# Reading an antibody interface on the CWC22 MI domain

The binder covered a largely helical surface on the MI domain of the Drosophila melanogaster pre-mRNA-splicing factor CWC22 homolog. This surface combined hydrophobic and basic side chains on helices with charged and polar ones on nearby loops. The binder was an antibody Fv, made of heavy-chain (HC) and light-chain (LC) variable domains.

Target sequence: ALRRTIYLTINSSLDYEECAHKLMKMQLKPGQEIELCHMFLDCCAEQRTYEKFYGLLAQRFCNINKIYIPPFEEIFKDTYQTTHRLDTNRLRNVSKFFAHLLFTDAISWDVLECIQL

Starting binder: VH: QVQLVQSGAEVKKPGSSVKVSCKASGYTSSVFFINWVRQAPGQGLEYLGIIVMLIGLSNYNEKFKGRVTITADKSTSTAYMELSSLRSEDTAVYYCAREVEDEDDDDPVFDVWGQGTMVTVSS VL: DVVMTQSPLSLPVTLGQPASISCRSSQSLVEKRGPSNLYWFQQRPGQSPRRLIYQVSKRSSGVPDRFSGSGSGTDFTLKISRVEAEDVGVYYCMQLTPSQDTFGQGTKLEIK

Here is the predicted structure of the unmutated complex.
């Protein structure tokens, strides 16, 4: 139920501010933050090309409430541990999503140092 | 201002490998991806693949999967494209082109190209 | 994969006259939240390609306003309102996807 509601809210919104407002009205329970963050990434990866909507949406959440920052940082690290599972069709979208969060300082650049390639 | 400077021309025999470099200079933090494209003499442009410079992850045109390897050296802002098991039809100019992600509405995809590297494969 | 088909492949034009190049994709390039990622490049003789148009109709910096792009769905057009001598070269359309970017075959523009 939660994932479907988030999915429909994201896909029915054209403006990231409208989407953020609707999602915040959902009154997520403690611990549901990581599910929301995963849905942002999953919906972004499904798109034909990267849409700045997703980076801006995630950045908005990180700026409004710092509770969203650790989930995005954890998802970043998990993505690199499982890069062999990423469909080659999704790599570009996912990389641009996280690039947005890094370049706007929404999440810590320390995630890159820990992963070292 | 970003420039992409590629390594010099190469002459190779069939069955060997070639490795072309693409070095970013100037505002290199804006070079988040490097795309690779080739052009055989008298022919059009053909996409080879992409690398995410910061993390070294690559994606390839399926036609070349198994023969092409794209890598990066973050410390020198340089991408490399290696093509193995060369054939005469691999004779082409090989180009790199940048792709940027930033917060502006601009779309800096393929906006800066390297000068090209001629690779000639002959017996 | 998305196939990009250009026409004409050869385009002789008289100086000062308009030119028009068509690009058709095998699949719709419609995006949910923005313009299609359809690009036009110019390659002058002996040079690297240069981006002219991004996202269907937006001119890159330094591109003269005699170049314009239009279209939607599967059909796109590059127009040059008055061809000048420096416009000689090959023009390519390109589309983006997460897996593979693809180019049209190219249109060679020549002055008659």
């Amino acid at each position: 139920a939660l994932r479907r509601t988030i999915y429909l809210t994201i896909n029915s919104s054209l403006d990231y501010e409208e989407c953020a407002h609707k999602l915040m009205k959902m009154q997520l329970k403690p611990g549901q933050e990581i599910e929301l963050c995963h849905m942002f990434l999953d919906c972004c990866a499904e798109q034909r090309t990267y849409e700045k909507f997703y980076g801006l949406l995630a950045q908005r959440f990180c700026n409004i409430n710092k509770i969203y920052i650790p989930p995005f940082e954890e998802i970043f690290k998990d993505t690199y541990q499982t890069t062999h599972r990423l469909d080659t069709n999704r790599l570009r979208n996912v990389s641009k999503f996280f690039a947005h969060l890094l370049f706007t300082d929404a999440i810590s650049w320390d995630v890159l140092e820990c992963i070292q390639l | 201002q970003v420039q992409l400077v590629q390594s010099g021309a190469e002459v190779k025999k069939p069955g060997s490998s070639v490795k072309v470099s693409c070095k970013a200079s100037g505002y290199t933090s804006s070079v988040f991806f490097i795309n690779w494209v080739r052009q055989a003499p008298g022919q059009g442009l053909e996409y080879l693949g992409i690398i995410v410079m910061l993390i070294g992850l690559s994606n390839y045109n399926e036609k070349f999967k198994g023969r092409v390897t794209i890598t990066a050296d973050k410390s020198t802002s340089t991408a490399y494209m290696e093509l193995s098991s060369l054939r005469s039809e691999d004779t082409a100019v090989y180009y790199c082109a940048r792709e940027v992600e930033d917060e502006d509405d601009d779309d800096p995809v393929f906006d800066v190209w390297g000068q090209g590297t001629m690779v000639t494969v002959s017996s | 994969d998305v196939v990009m088909t250009q026409s004409p492949l050869s385009l002789p034009v008289t100086l000062g006259q308009p030119a028009s190049i068509s690009c058709r994709s095998s699949q719709s390039l419609v995006e949910k939240r923005g313009p299609s990622n359809l690009y036009w490049f110019q390659q002058r003789p002996g040079q690297s390609p240069r981006r002219l148009i991004y996202q269907v109709s937006k001119r890159s910096s330094g591109v003269p306003d005699r170049f314009s792009g239009s279209g939607s769905g599967t059909d796109f057009t590059l127009k040059i309102s008055r061809v000048e001598a420096e416009d000689v070269g090959v023009y390519y359309c390109m589309q983006l996807t997460p897996s593979q970017d693809t180019f049209g075959q190219g249109t060679k523009l020549e002055i008659k």

Every structure and outcome here came from computational prediction, and none was measured. Each variant was compared with the parent sequence, meaning the best design up to that point. Binder residues carry HC or LC and are numbered sequentially along each chain, while residues without a prefix belong to the target.

## 1. LC E31D and LC T97G

LC Glu31 formed a salt bridge with Arg48 and a hydrogen bond with Thr49, but lay near the like-charged Glu51. The LC Thr97 backbone bonded to Arg92. Together the changes seemed to help predicted binding slightly, and the variant became the parent sequence.

LC Asp31 kept both polar interactions without crowding Glu51, while LC Gly97 lost the backbone bond. The shorter acid may have eased repulsion, although neither change was tested alone.

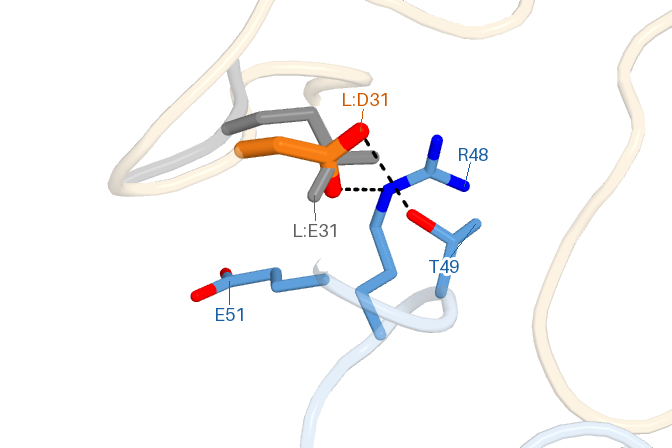
LC E31D beside Arg48, Thr49 and Glu51, with the old side chain gray, the new one orange and target residues blue. Only one of the repeated predictions is pictured each time, with dashes for its possible hydrogen bonds; the description keeps to bonds found in a majority of the models.

## 2. HC D102Q and LC L29Q

HC Asp102 bonded to Lys52 through its backbone, and LC Leu29 rested against Arg48. Against the parent sequence, the variant was predicted to be about equivalent and was set aside.

HC Gln102 preserved the backbone bond, which probably did not require an acidic side chain. LC Gln29 traded packing for a hydrogen bond to Arg48.

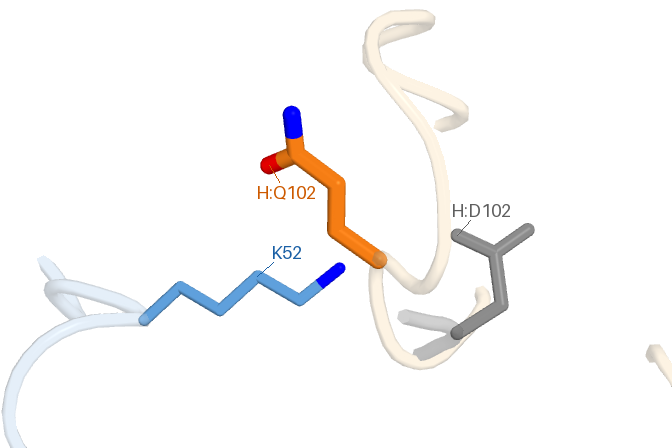
HC D102Q with target Lys52.

## 3. HC F33Q and LC L96Q

HC Phe33 lay against Ser95 and Lys96, and LC Leu96 against Arg92. With both replaced, the binder was expected to bind about equally well, so the parent sequence stayed.

Both glutamines made only glancing contact. Meanwhile HC Leu54 reached Leu102 and HC Ile55 reached Phe76, so new hydrophobic packing may have offset the loss.

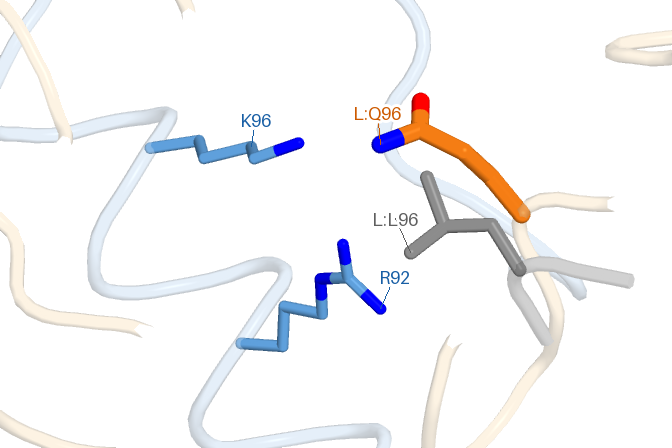
LC L96Q with target Arg92 and Lys96.

## 4. LC R33L and LC D101Q

LC Arg33 bonded to the backbones of Ile10 and Ser13, leaned on Phe53 and formed a salt bridge with Glu51. LC Asp101 paired with Arg92. The changes appeared to hurt predicted binding severely and were rejected.

The binder could no longer be placed reliably, leaving no new contacts to interpret. Leucine lacks arginine's charge and side-chain hydrogen bond donors, and glutamine cannot form a salt bridge. Either loss, or both, could have been responsible.

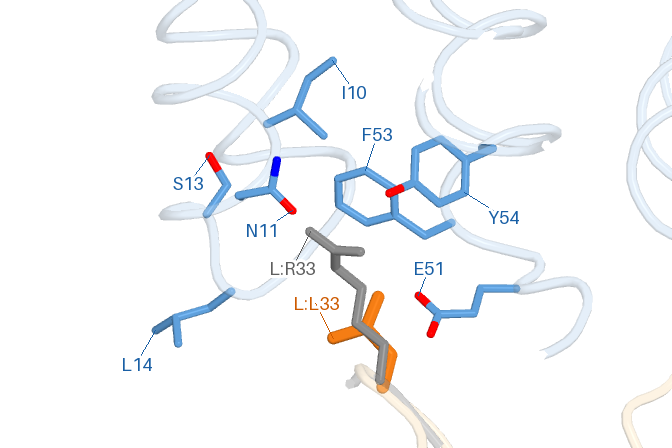
LC R33L with target residues including Ile10, Ser13, Glu51 and Phe53.

## 5. HC E101F and HC E103A

HC Glu101 touched Tyr50 and Lys96, and HC Glu103 touched Thr104. Relative to the parent sequence, predicted binding was far better, and both changes were carried forward.

HC Phe101 settled against Lys96, Ala99, His100 and Phe103, while HC Ala103 met His100. HC Asp107 also gained a salt bridge with Lys96. An aromatic ring plausibly suited this largely nonpolar patch better than a carboxylate, which is costly to remove from water, but this variant alone could not separate the changes.

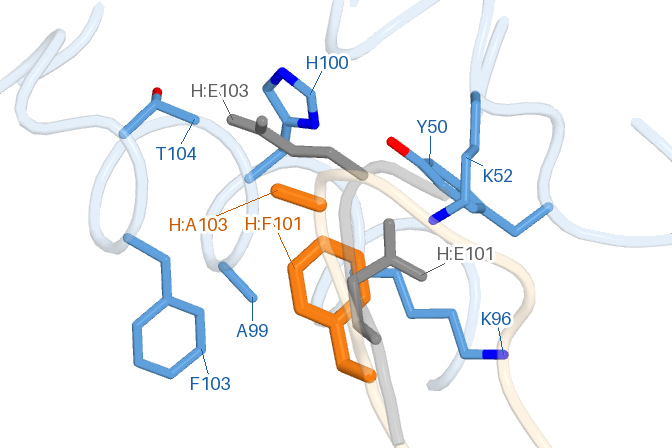
HC E101F and HC E103A with target residues including Lys96, Ala99, His100, Phe103 and Thr104.

## 6. LC K32R

LC Lys32 lay against Asn11 and bonded to its backbone. With arginine there, the binder was predicted to bind about as well, and the change was not kept.

LC Arg32 reproduced those contacts, suggesting that either long, basic side chain could serve.

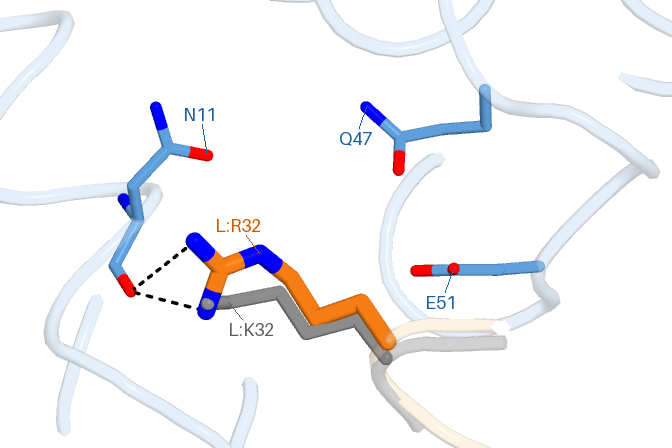
LC K32R with target Asn11, Gln47 and Glu51.

## 7. HC E99Q

HC Glu99 formed salt bridges with both Arg92 and Lys96. The change seemed to damage modelled binding greatly and was discarded.

HC Gln99 only grazed those residues, and HC Phe32 lost contact with Ser95 and Phe103. Because glutamine is nearly the same size as glutamate but neutral, the result pointed to negative charge as the important property here.

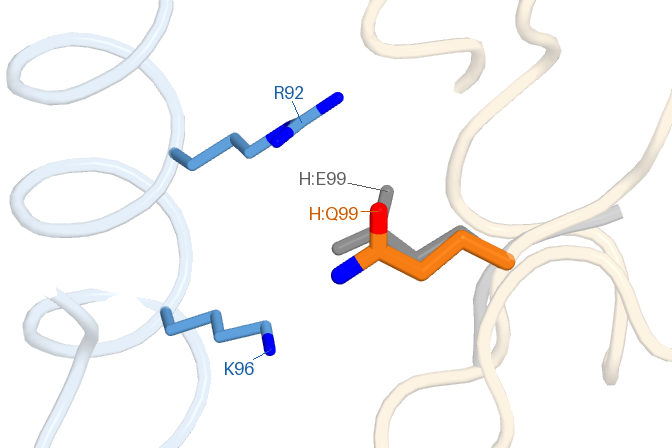
HC E99Q with target Arg92 and Lys96.

## 8. HC L57M and LC K32R

HC Leu57 contacted Tyr80, Thr83 and Leu91, while LC Lys32 engaged Asn11. Compared with the parent sequence, computed binding was about level, and neither change was retained.

HC Met57 kept Thr83 but exchanged its other partners for His84, and LC Arg32 still held Asn11. The flexible methionine apparently found a comparable fit.

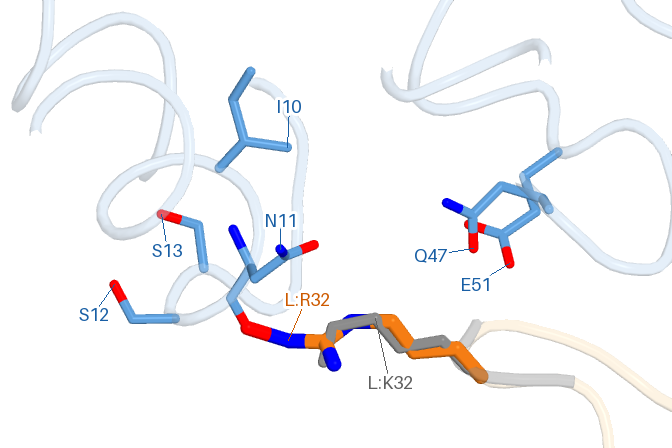
LC K32R with target Ile10 through Ser13, Gln47 and Glu51.

## 9. HC V100W

HC Val100 made only marginal contact with Lys96. With tryptophan in its place, the binder was expected to bind worse, so valine stayed.

HC Trp100 reached Phe103, but HC Phe101 lost that same partner and HC Ala103 left His100. The bulky indole may have competed with its neighbour for a surface that was already covered.

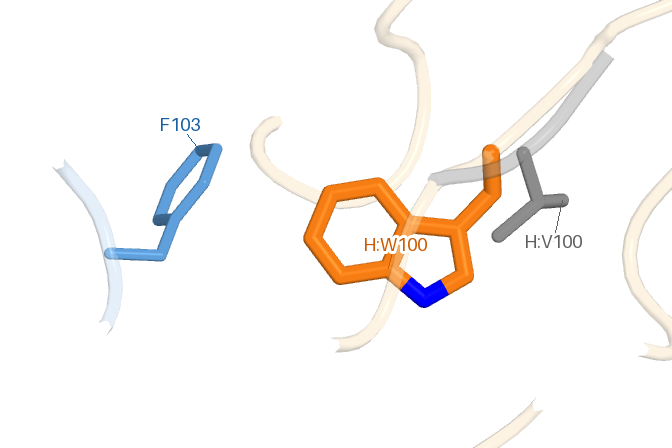
HC V100W with target Phe103.

## 10. HC D102T

HC Asp102 held Lys52 through a backbone hydrogen bond. The change appeared to do little to predicted binding and was not adopted.

HC Thr102 made the same bond, as glutamine had earlier. This position seemed to contribute mainly through its backbone.

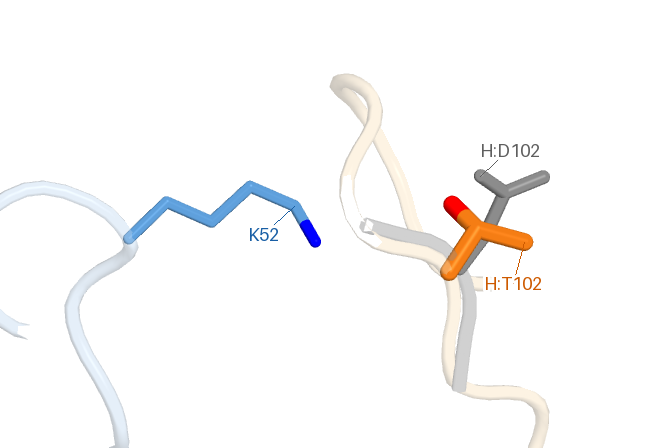
HC D102T with target Lys52.

## 11. LC K32R and LC N37A

LC Lys32 contacted Asn11, and LC Asn37 touched and hydrogen-bonded to Thr49. Set against the parent sequence, the variant was predicted to be roughly equivalent and was dropped.

LC Arg32 maintained its hold on Asn11, whereas LC Ala37 scarcely reached Thr49. The lost hydrogen bond may have been worth little, since polar groups can bond to water instead.

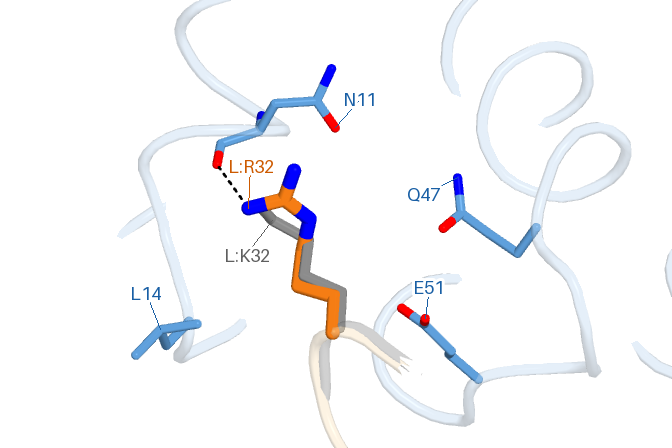
LC K32R with target Asn11, Leu14, Gln47 and Glu51.

## 12. HC S29L and LC P98G

HC Ser29 had no consistent target partner, and LC Pro98 rested on Arg48. After both changes, the binder was expected to bind about equally well, and the parent sequence stood.

HC Leu29 found no lasting contact, and LC Gly98 only brushed the target. HC Phe32 lost its packing, but HC Ser30 and HC Val31 met Phe103 and Ala99 respectively, perhaps compensating.

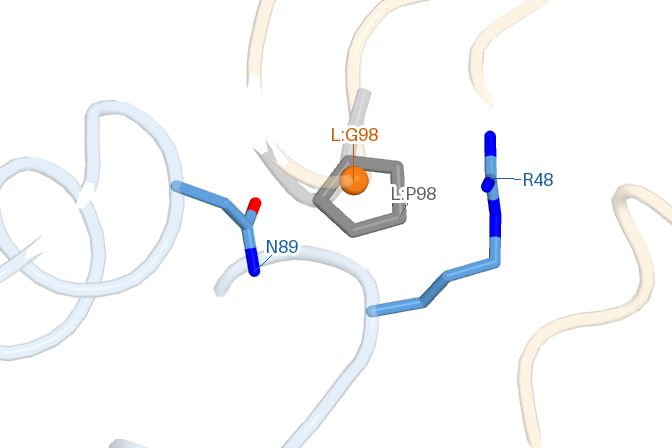
LC P98G with target Arg48 and Asn89.

## 13. LC K32R and LC V56A

LC Lys32 bonded to the Asn11 backbone, while LC Val56 had no stable contact with the target. The changes seemed to leave predicted binding much as it was, and neither was kept.

LC Arg32 added a hydrogen bond to Asn11 without evident benefit. LC Ala56 remained uninvolved, which probably explained why the smaller side chain was tolerated.

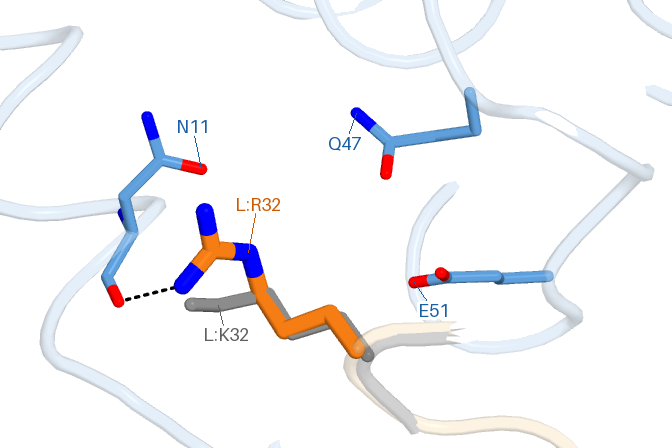
LC K32R with target Asn11, Gln47 and Glu51.

## 14. LC G97T and LC P98E

LC Gly97, here returned to its original threonine, lay just within reach of Asn89, and LC Pro98 contacted Arg48. Relative to the parent sequence, modelled binding was worse, and the variant was rejected.

Both new residues bonded to Asn89 through their backbones, and LC Glu98 also made a main-chain bond with Arg48. Elsewhere, HC Asp107 lost its salt bridge with Lys96, and LC Asp31 approached the like-charged Glu51. Replacing a glycine-proline pair may have reshaped the loop at a cost that outweighed the new bonds.

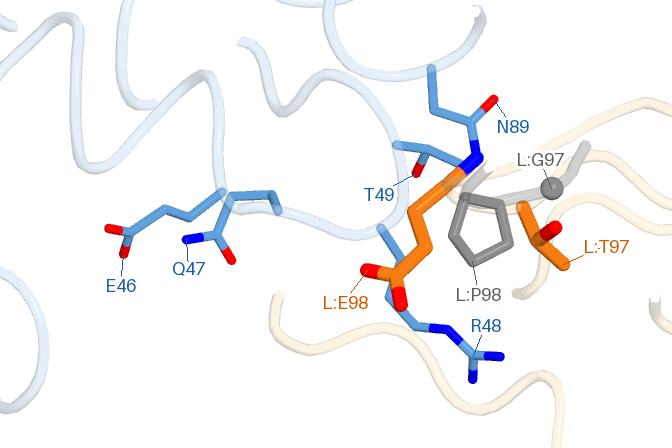
LC G97T and LC P98E with target Glu46 through Thr49 and Asn89.

## 15. HC A103E

HC Ala103 touched His100. With the original glutamate restored, the binder was predicted to bind about as well, and alanine remained in the parent sequence.

HC Glu103 lay against Phe103 instead. This reversion separated the changes of variant 5: because the advantage survived without alanine, HC E101F probably supplied most of it.

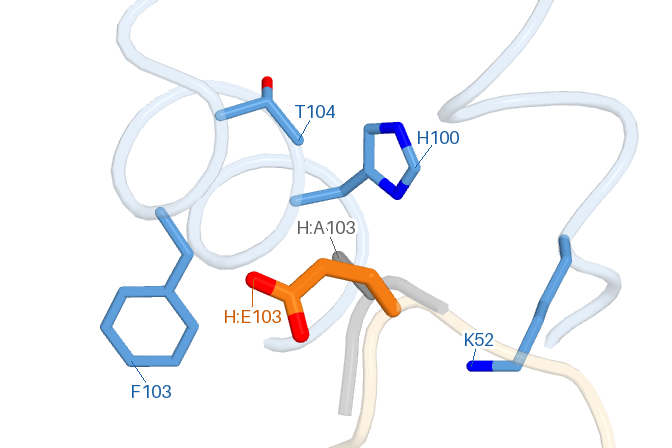
HC A103E with target Lys52, His100, Phe103 and Thr104.

## 16. LC K32N

LC Lys32 rested on Asn11 and bonded to its backbone. The change appeared to make little difference to computed binding and was set aside.

LC Asn32 bonded instead to Gln47 and, through its backbone, to Glu51, suggesting that this polar region offered interchangeable partners. The salt bridge from HC Asp107 to Lys96 also disappeared, so its loss alone was unlikely to explain variant 14.

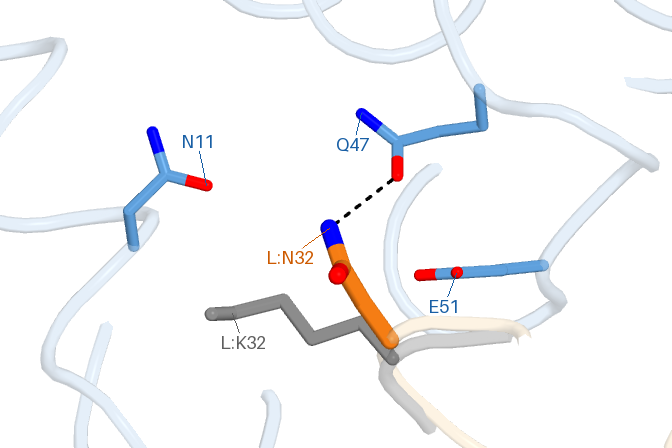
LC K32N with target Asn11, Gln47 and Glu51.

## 17. HC F32V and HC S58T

HC Phe32 spanned Ser95, Ala99 and Phe103, while HC Ser58 only skimmed Leu91. Compared with the parent sequence, predicted binding was worse, and both changes were discarded.

HC Val32 retained only Phe103, and HC Thr58 remained peripheral. HC Phe33 and HC Ile50 also lost contact with Arg92. Reduced coverage by the smaller valine was a plausible cause, although an effect of the threonine could not be excluded.

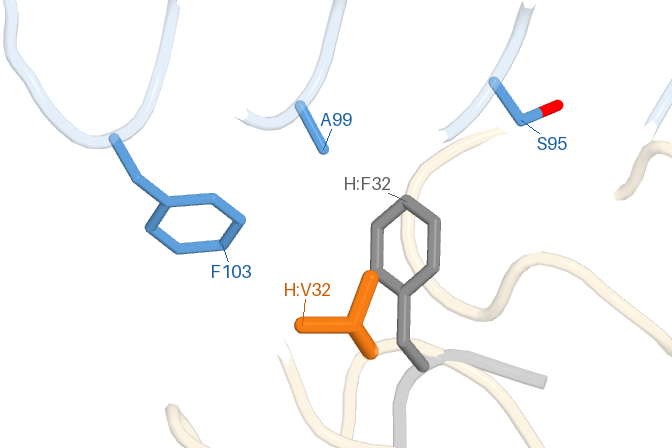
HC F32V with target Ser95, Ala99 and Phe103.

## 18. HC A103V

HC Ala103 sat against His100. With valine there, the binder was expected to bind about equally well, and the change was not retained.

HC Val103 touched both His100 and Thr104. Alanine, glutamate and valine all fared alike, suggesting that this position made few demands on its side chain.

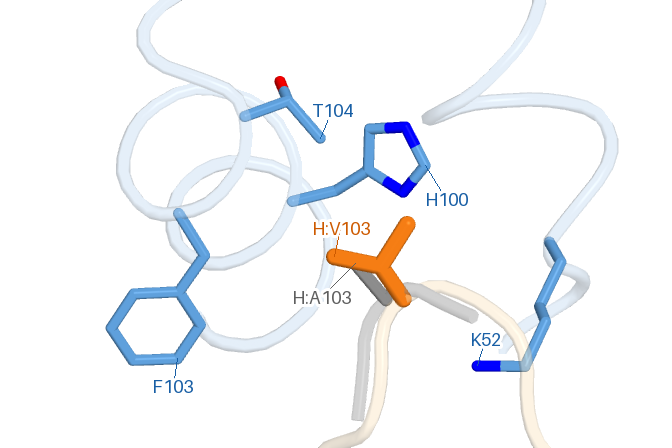
HC A103V with target Lys52, His100, Phe103 and Thr104.

## 19. HC I55F

HC Ile55 contacted Tyr80 and Ile115. The change seemed to help predicted binding slightly and was carried forward.

HC Phe55 reached Phe76, Ser95, Leu102, Leu112 and Ile115, and its backbone bonded to Tyr80. The larger ring probably filled this hydrophobic region more completely. HC Leu54 lost contact with Leu112, which may have limited the gain.

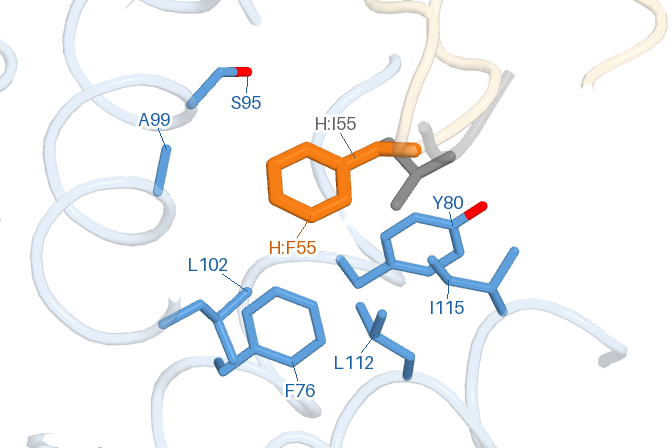
HC I55F with target residues including Phe76, Tyr80, Leu102, Leu112 and Ile115.

## The resulting design and what the target favored

The best design combined HC I55F, HC E101F, HC E103A, LC E31D and LC T97G. It was predicted to bind far better than the starting binder, and its interface was modelled with confidence.

Final binder: VH: QVQLVQSGAEVKKPGSSVKVSCKASGYTSSVFFINWVRQAPGQGLEYLGIIVMLFGLSNYNEKFKGRVTITADKSTSTAYMELSSLRSEDTAVYYCAREVFDADDDDPVFDVWGQGTMVTVSS VL: DVVMTQSPLSLPVTLGQPASISCRSSQSLVDKRGPSNLYWFQQRPGQSPRRLIYQVSKRSSGVPDRFSGSGSGTDFTLKISRVEAEDVGVYYCMQLGPSQDTFGQGTKLEIK

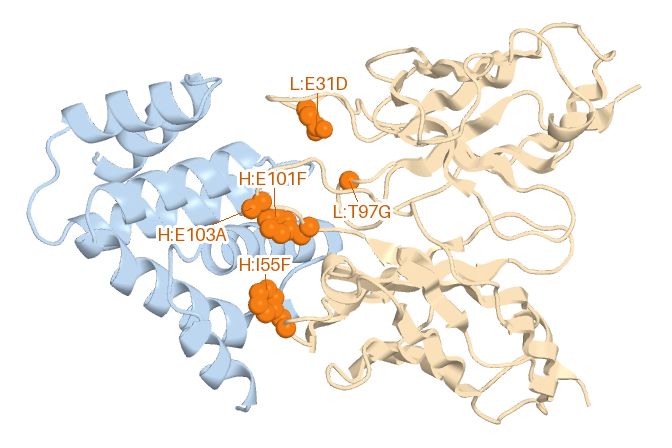
The whole final complex, with the target pale blue, the binder pale orange and side chains that differ from the start shown as orange spheres.

The predictions favored aromatic side chains on the target's hydrophobic helical surface. The strongest case was HC Phe101 against Ala99, His100 and Phe103, with a smaller gain from HC Phe55 near Phe76 and Leu102. A paired change also supported keeping HC Phe32.

They also favored complementary charge, most clearly an acid at HC position 99 facing Arg92 and Lys96. LC Arg33 beside Glu51 and LC Asp101 beside Arg92 appeared worth preserving, although they were only replaced together. The short LC Asp31 combined with LC Gly97 was slightly preferred, while HC positions 102 and 103 and LC position 32 tolerated every replacement tried.

The predictions argued against neutralizing those key charges, putting a bulky ring at HC position 100, or replacing LC Gly97 and LC Pro98 together. Overall, they favored a binder that covered the nonpolar patches with rings, kept its main salt bridges and avoided crowding side chains that were already well placed.